Reshaping a minibinder against a C1q domain-containing protein from Pomacea canaliculata

The target, a C1q domain-containing protein from Pomacea canaliculata or one domain of it: MMEKEEEKKEKKRGGHEEIKRKASFLGQLPTTTDGRTNVPNQVPIHFSEVFDLGDGFNPVTGVYTAKYSGVYVINFQMYPDFTNEDFQVDLKMNGNLLVRSRTTEVTTYAASVSSGVSVRVRAGDQLWVETSREGIYWGSVHSFLSITLVTPEA

The starting minibinder, 64 residues long: MSLSKAEIRKNAAERYVAYLERNKGKSVSEKMLEELIEVAKSQGEDYAEITERFKRVLEIKRAQ

The predicted pose of the binder on its target:
Amino acid sequence: MMEKEEEKKEKKRGGHEEIKRKASFLGQLPTTTDGRTNVPNQVPIHFSEVFDLGDGFNPVTGVYTAKYSGVYVINFQMYPDFTNEDFQVDLKMNGNLLVRSRTTEVTTYAASVSSGVSVRVRAGDQLWVETSREGIYWGSVHSFLSITLVTPEA
Amino acid sequence: MSLSKAEIRKNAAERYVAYLERNKGKSVSEKMLEELIEVAKSQGEDYAEITERFKRVLEIKRAQ
Repeated sequence: MMEKEEEKKEKKRGGHEEIKRKASFLGQLPTTTDGRTNVPNQVPIHFSEVFDLGDGFNPVTGVYTAKYSGVYVINFQMYPDFTNEDFQVDLKMNGNLLVRSRTTEVTTYAASVSSGVSVRVRAGDQLWVETSREGIYWGSVHSFLSITLVTPEA
Repeated sequence: MSLSKAEIRKNAAERYVAYLERNKGKSVSEKMLEELIEVAKSQGEDYAEITERFKRVLEIKRAQ
């Protein structure tokens, strides 16, 4: 009786947690009428949800809060409408810089910045991206944030 | 020394609504503002002023 109960609890606990610990977010920069929008600098960028399995992204704050601990894969891209100026996009966790992508040369054509990283995240950790330059950026498929839990951990 | 997670989130929201006030809501649709209002309301008393600021941005945008 006791042996069966302990074995049942272990199987139930392991199986339920693995199946239910899913988190994946894709947000795209929202646009209005012409496919572009102005984005402030040094404010978490407010993406519009394409999907948010796990409800981690808060559109009021621009901050993703991890529901589960584990290894996440994070990708971002920002495509500016401006030229002849450099800029950078910072991925931050709990206010600390994790990854930076920047242009290092000024060209007559706009250039996007993008990066991807795998990072260990604890439940309750906060993730967001900021641009160094307020300006007009192209939305939809051109500018996005993707955050996906790949390996849940205890 | 460091800001709490709740303080970080609220500061982010305050910067965002200040930005939307400055640009008169041009960077977001009315539908998005309605959603922002709903979400801000759901976050309780700490966000009551932020909620009212979003409502004022929506009024300004509708008047355009």

The site spans two target loops, one carrying Pro40, Val43, Pro44 and His46, the other Pro59, Val60 and Thr61. Flanking strands supply Asn38, Gln126 and Trp128. The binder lays its first helix across this surface, while its second and third helices gather around the target's Val60. All structures and outcomes here are model predictions, and none comes from an experiment. Each round modifies the working design, meaning the best so far; substituted residues are always the binder's, and the partners they touch are the target's.

Round 1 makes Arg9→Lys and Tyr16→Trp in the first helix, where Arg9 rests on Gln126 and Tyr16 on Val43 and His46. Predicted affinity is lower. The variant has no reliable placement, so its contacts cannot be read, though the larger indole may fit poorly against the loop.

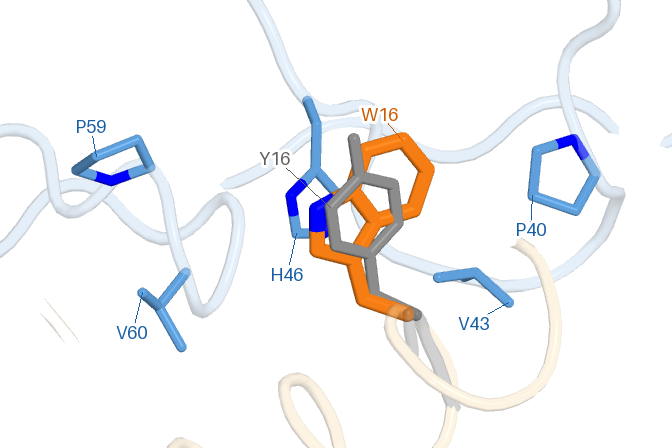
Tyr16→Trp, with the old side chain gray, the new one orange, and target residues including Val43 and His46 blue. The close-ups each come from a single predicted structure, whose polar contacts are dashed; the discussion ignores those that don't recur across predictions.

Round 2 pairs Arg15→Thr with Val39→Ala. Arg15 hydrogen-bonds to the Gln42 backbone and touches Val43, while Val39, in the second helix, covers Pro59 and Val60. The modelled interface deteriorates, and no dependable binding mode emerges. Both side chains get shorter, plausibly sacrificing polar reach and hydrophobic cover together.

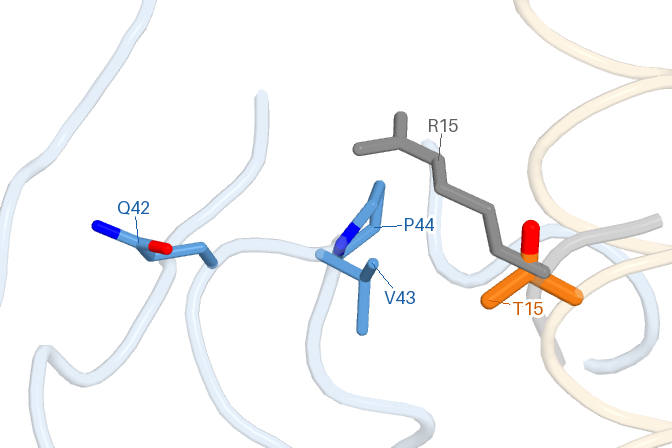
Arg15→Thr beside the target's Gln42, Val43 and Pro44.

Round 3 tries Arg9→Gln alone, replacing the arginine that leans on Gln126. Predicted affinity is much higher, and this becomes the working design. Gln9 hydrogen-bonds to Thr61 and Thr65 and lies against Thr61 and Val63. A shorter, neutral amide probably suits this threonine-lined patch better than a long cation does.

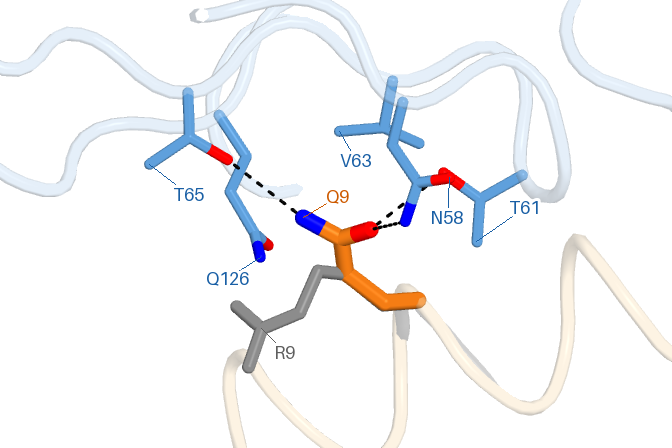
Arg9→Gln with the target's Thr61, Val63, Thr65 and Gln126.

Round 4 brings Lys5→Trp and Ile8→His to the start of the first helix. Lys5 forms a salt bridge with Asp125 and hydrogen bonds with the Gly124 backbone and, through its own backbone, Gln126. Ile8 sits on Trp128. Predicted affinity is much lower, and the binder's position becomes uncertain. Either the bulky indole or the more polar histidine could be responsible.

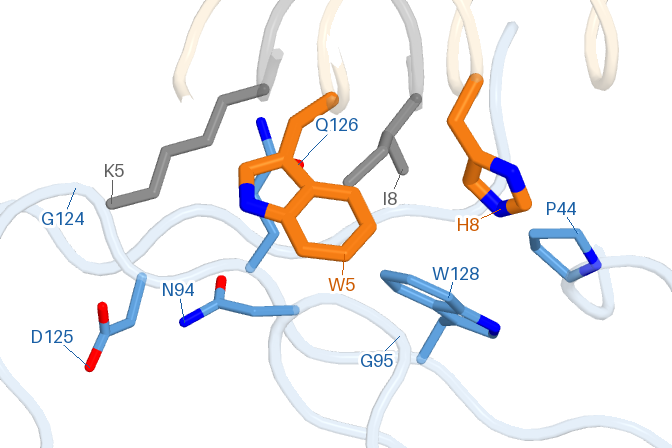
Lys5→Trp and Ile8→His near the target's Gly124, Asp125, Gln126 and Trp128.

Round 5 combines Lys5→Tyr with Tyr19→Leu. Lys5 has the same polar network, and Tyr19, farther along the helix, touches Pro40 and hydrogen-bonds to the side chain and backbone of Asn38. The modelled interface deteriorates sharply, leaving no trustworthy arrangement. An aromatic at position 5 may be awkward, or position 19 may need its ring.

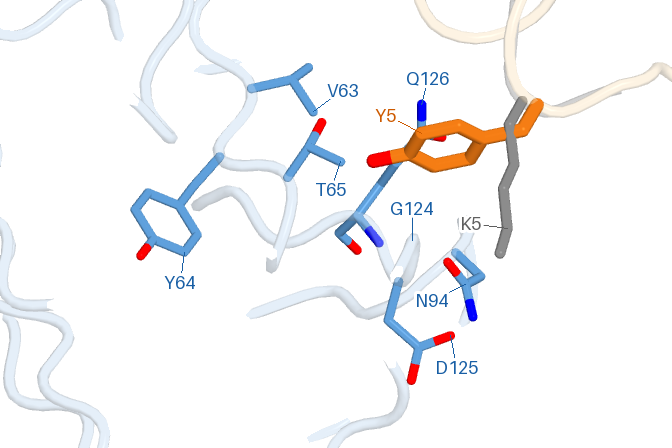
Lys5→Tyr near the target's Gly124, Asp125 and Gln126.

Round 6 changes the same residues, with the same contacts at stake, by Lys5→Pro and Tyr19→Phe. The modelled interface improves, and both are carried forward. Pro5 retains only the backbone hydrogen bond to Gln126. Phe19 lies against Asn38, Pro40 and Glu134, and the binder's Ser27 gains contact with Asn38. The lysine's salt bridge and the tyrosine's hydroxyl therefore look dispensable. Proline often suits a helix's first turn, and phenylalanine preserves the ring, but their contributions cannot be separated.

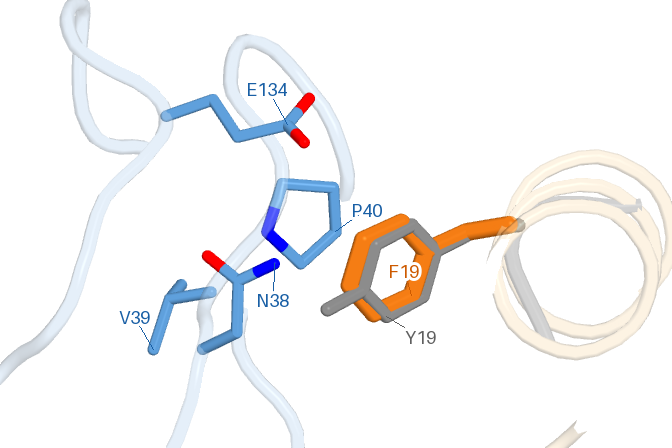
Tyr19→Phe among the target's Asn38, Val39, Pro40 and Glu134.

Round 7 makes Ala12→Gly and Ser27→Asp. Ala12, in the first helix, touches Pro44 and Thr61; Ser27, in a loop, touches Asn38 and hydrogen-bonds through its backbone to Thr37. Predicted affinity is higher, and both join the working design. Gly12 only grazes Val43 and His46, as Asp27 does Pro30, Thr32 and Thr37, but the binder shifts. Gln9 now hydrogen-bonds to Gln126, and Arg15 meets Pro40 and bonds to the Asn41 backbone. Pro5 and Ile8 let go of Gln126, and Ile8 also leaves Trp128. Removing the methyl may let the helix reseat, although Asp27 could contribute.

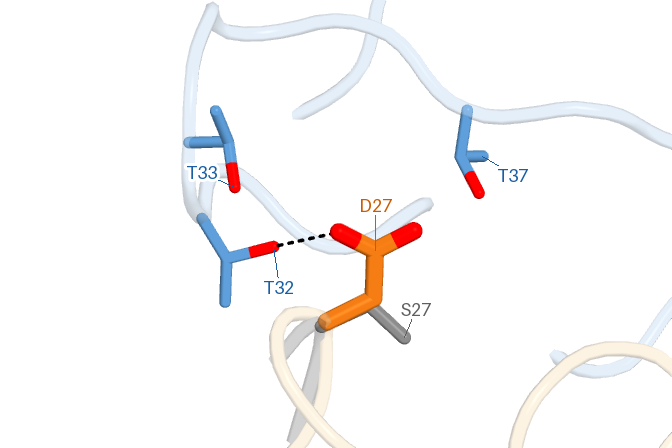
Ser27→Asp beside the target's Thr32, Thr33 and Thr37.

Round 8 introduces Tyr16→Leu and Tyr47→Leu. Tyr16 rests on His46, and Tyr47, in a loop, covers Val60 and Thr61. The result is a much lower predicted affinity, with no convincing docking. Leucine probably cannot replace the broad ring at one or both positions.

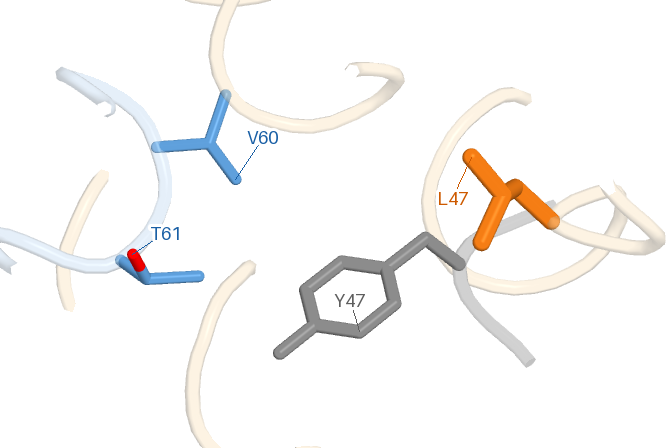
Tyr47→Leu next to the target's Val60 and Thr61.

Round 9 tests Gly12→Ala and Phe19→Trp, where glycine skims Val43 and His46 and phenylalanine contacts Asn38. The modelled interface deteriorates. Ala12 regains Pro44 and Thr61, and Trp19 spreads over the target's Asn38, Val39 and Pro40 and hydrogen-bonds to Glu134. However, the binder shifts, with Ile8 returning to Trp128, Gln9 trading Gln126 for Asn58, and Arg15 losing Pro40 and the Asn41 backbone. The seating seems to matter more than the added contacts.

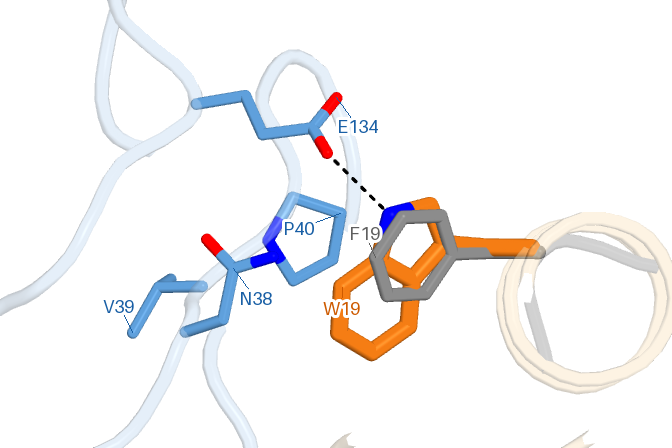
Phe19→Trp with the target's Asn38, Val39, Pro40 and Glu134.

Round 10 makes Gln9→Asp and Arg15→Ile. Gln9 touches Thr61 and Val63 and bonds to Gln126. Arg15 lies on Pro40, hydrogen-bonds to Asn41 and forms a salt bridge with Glu134. Predicted affinity is far lower, and the binder cannot be placed with confidence. Isoleucine cannot make arginine's polar interactions, and aspartate may be costly to bury.

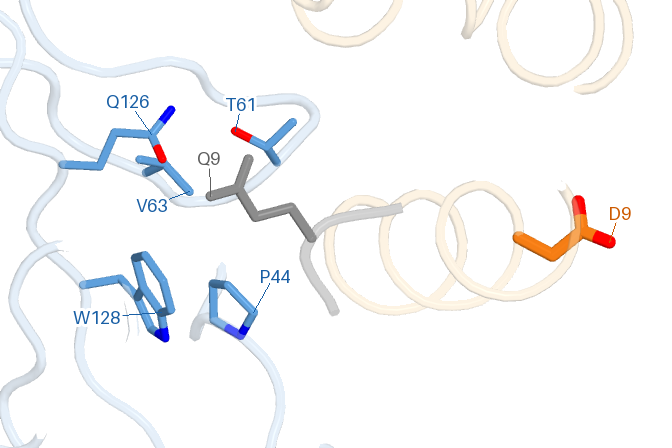
Gln9→Asp near the target's Thr61, Val63 and Gln126.

Round 11 makes just Arg15→Tyr, at the residue engaging Pro40, Asn41 and Glu134. The modelled interface deteriorates greatly. Tyr15 settles on Val43 instead, and new contacts from Ile8 to Trp128, Ala13 to Thr61 and Met32 to Ser48 do not compensate. Arginine's charge and hydrogen-bonding reach appear to be what this spot needs.

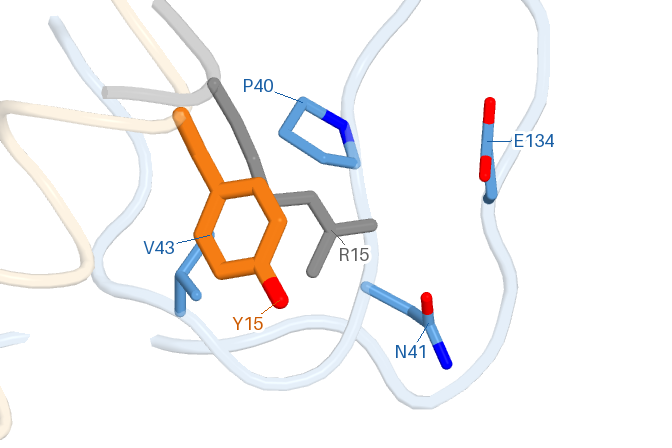
Arg15→Tyr with the target's Pro40, Asn41, Val43 and Glu134.

In round 12, Ile8→Thr alters a residue that now only brushes Gln42, Val43, Pro44 and Glu130. Predicted affinity comes out much lower. Thr8 contacts Trp128, while Arg15 moves to Gln42 and Val43, giving up Pro40 and the Glu134 salt bridge. The cost is probably indirect, though the contacts do not explain why the arginine moves.

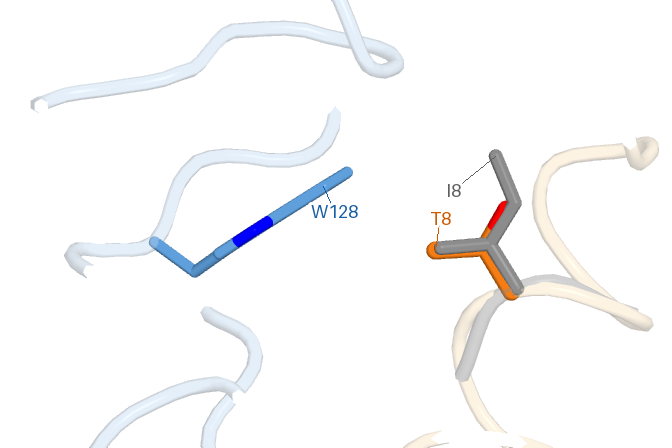
Ile8→Thr beside the target's Trp128.

Round 13 couples Gly12→Thr with Lys26→Asn. Gly12 lies just within reach of Val43 and His46, and the loop residue Lys26 has no consistent partner. The modelled interface deteriorates severely. Thr12 touches Pro44 and bonds to the Thr61 backbone, and Asn26 grazes Thr32. The binder moves, parting Gln9 from its Gln126 bond and Arg15 from Pro40 and the Asn41 backbone, perhaps because threonine wedges the helix aside.

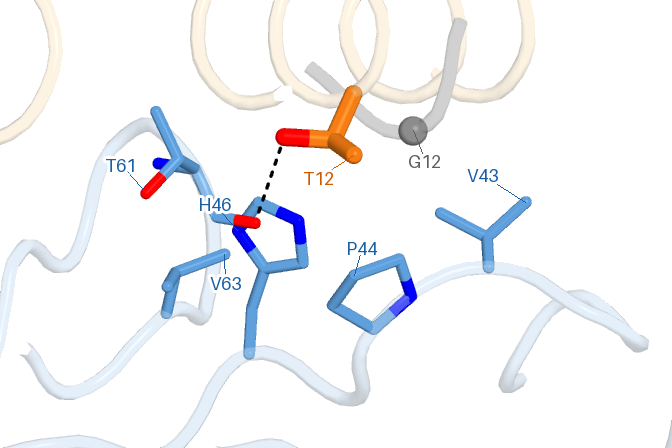
Gly12→Thr among the target's Val43, Pro44, His46 and Thr61.

Round 14 changes that lightly touching glycine by itself, with Gly12→Ile. Predicted affinity is much lower. Ile12 presses on Pro44 and Thr61, and the binder shifts, losing the same Gln9 and Arg15 interactions even as Phe19 reaches Pro40 and Asp27 engages Thr37 and Asn38. This is the cleanest evidence that bulk at position 12 disturbs the favored seating.

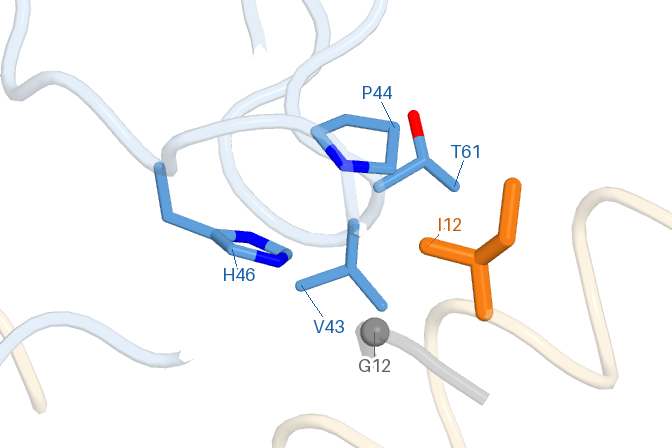
Gly12→Ile among the target's Val43, Pro44, His46 and Thr61.

Round 15 makes Gln9→Glu and Lys26→Gly. Gln9 contacts Thr61, Val63 and Gln126, whereas Lys26 has no lasting contact. A large deterioration of the modelled interface follows. Glu9 keeps Thr61 and Val63 but lacks the Gln126 bond, Gly26 stays free, and a shift takes Arg15 off Pro40 and Asn41. Negative charge at position 9 is a likely cause, though a looser loop could also matter.

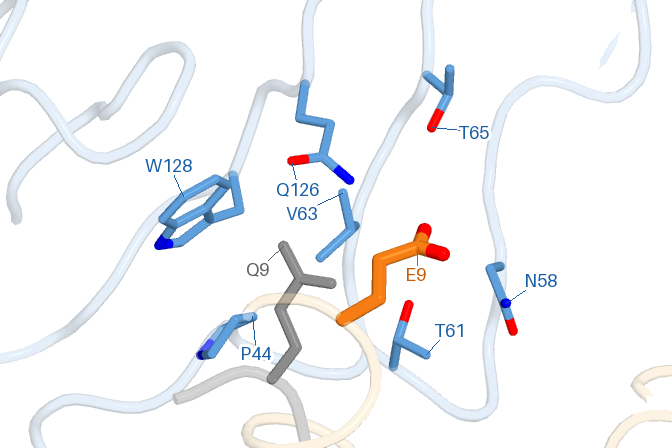
Gln9→Glu with the target's Thr61, Val63 and Gln126.

Round 16 enlarges a binder residue over Pro59 and Val60 with Val39→Ile. Predicted affinity is far lower. Ile39 keeps both partners, but the binder is displaced: Pro5 and Ile8 return to Gln126, Gln9 loses its bond there, and Arg15 leaves Pro40 and the Asn41 backbone. The fit apparently has no room for even one more carbon.

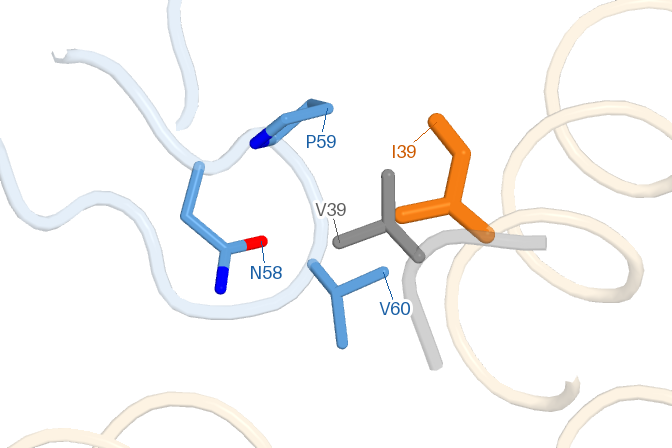
Val39→Ile against the target's Asn58, Pro59 and Val60.

Round 17 tries Gln9→Phe and Asp27→Gly. Gln9 spans Thr61, Val63 and Gln126, and Asp27 skims Pro30, Thr32 and Thr37. Predicted affinity is essentially unchanged, so the working design stays. Phe9 contacts Pro44, Thr61, Val63, Gln126 and Trp128, while Gly27 remains peripheral. Broader packing may offset the missing hydrogen bond.

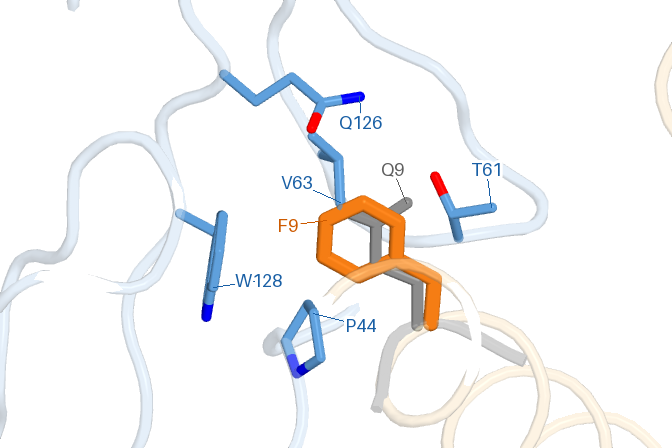
Gln9→Phe with the target's Pro44, Thr61, Val63, Gln126 and Trp128.

The best design is the one from round 7, carrying Lys5→Pro, Arg9→Gln, Ala12→Gly, Tyr19→Phe and Ser27→Asp. Its interface is confidently modelled, and its predicted affinity is much higher than the starting design's.

Its sequence: MSLSPAEIQKNGAERYVAFLERNKGKDVSEKMLEELIEVAKSQGEDYAEITERFKRVLEIKRAQ

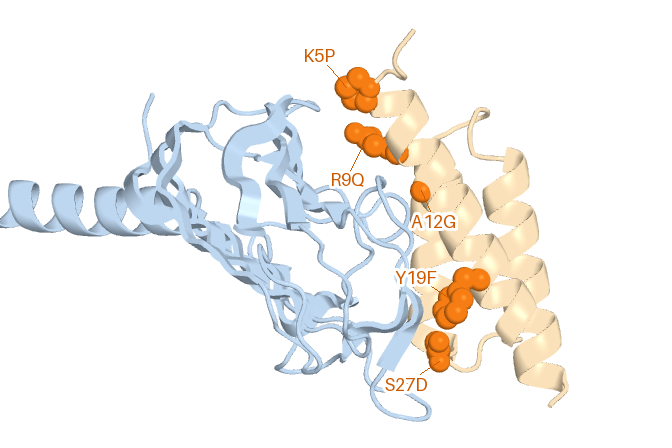
The final complex, with the target pale blue, the binder pale orange, and side chains that differ from the start as orange spheres.

The predictions favor a close hydrophobic fit around the target's Pro59 and Val60, supplied by the binder's Ala13, Leu36, Val39, Ala40, Tyr47 and Phe54, with Gln43 hydrogen-bonding to the target's Asn58. Most of these were never varied, but enlarging Val39 is costly. At binder position 9 they favor a neutral side chain that covers the target's Thr61 and Val63: glutamine gives the only gain traceable to a single substitution, and phenylalanine seems tolerated. Position 15 calls for arginine, reaching the target's Pro40, Asn41 and Glu134, and glycine at 12 and isoleucine at 8 appear to support that arrangement.

On the weaker evidence of paired substitutions, the predictions also favor proline at binder position 5, phenylalanine at 19 and tyrosines at 16 and 47, and argue against aromatics at 5 and acids at 9. Above all, they disfavor adding bulk where it displaces the binder, since extra contacts elsewhere repeatedly fail to make up for disturbing Gln9 and Arg15.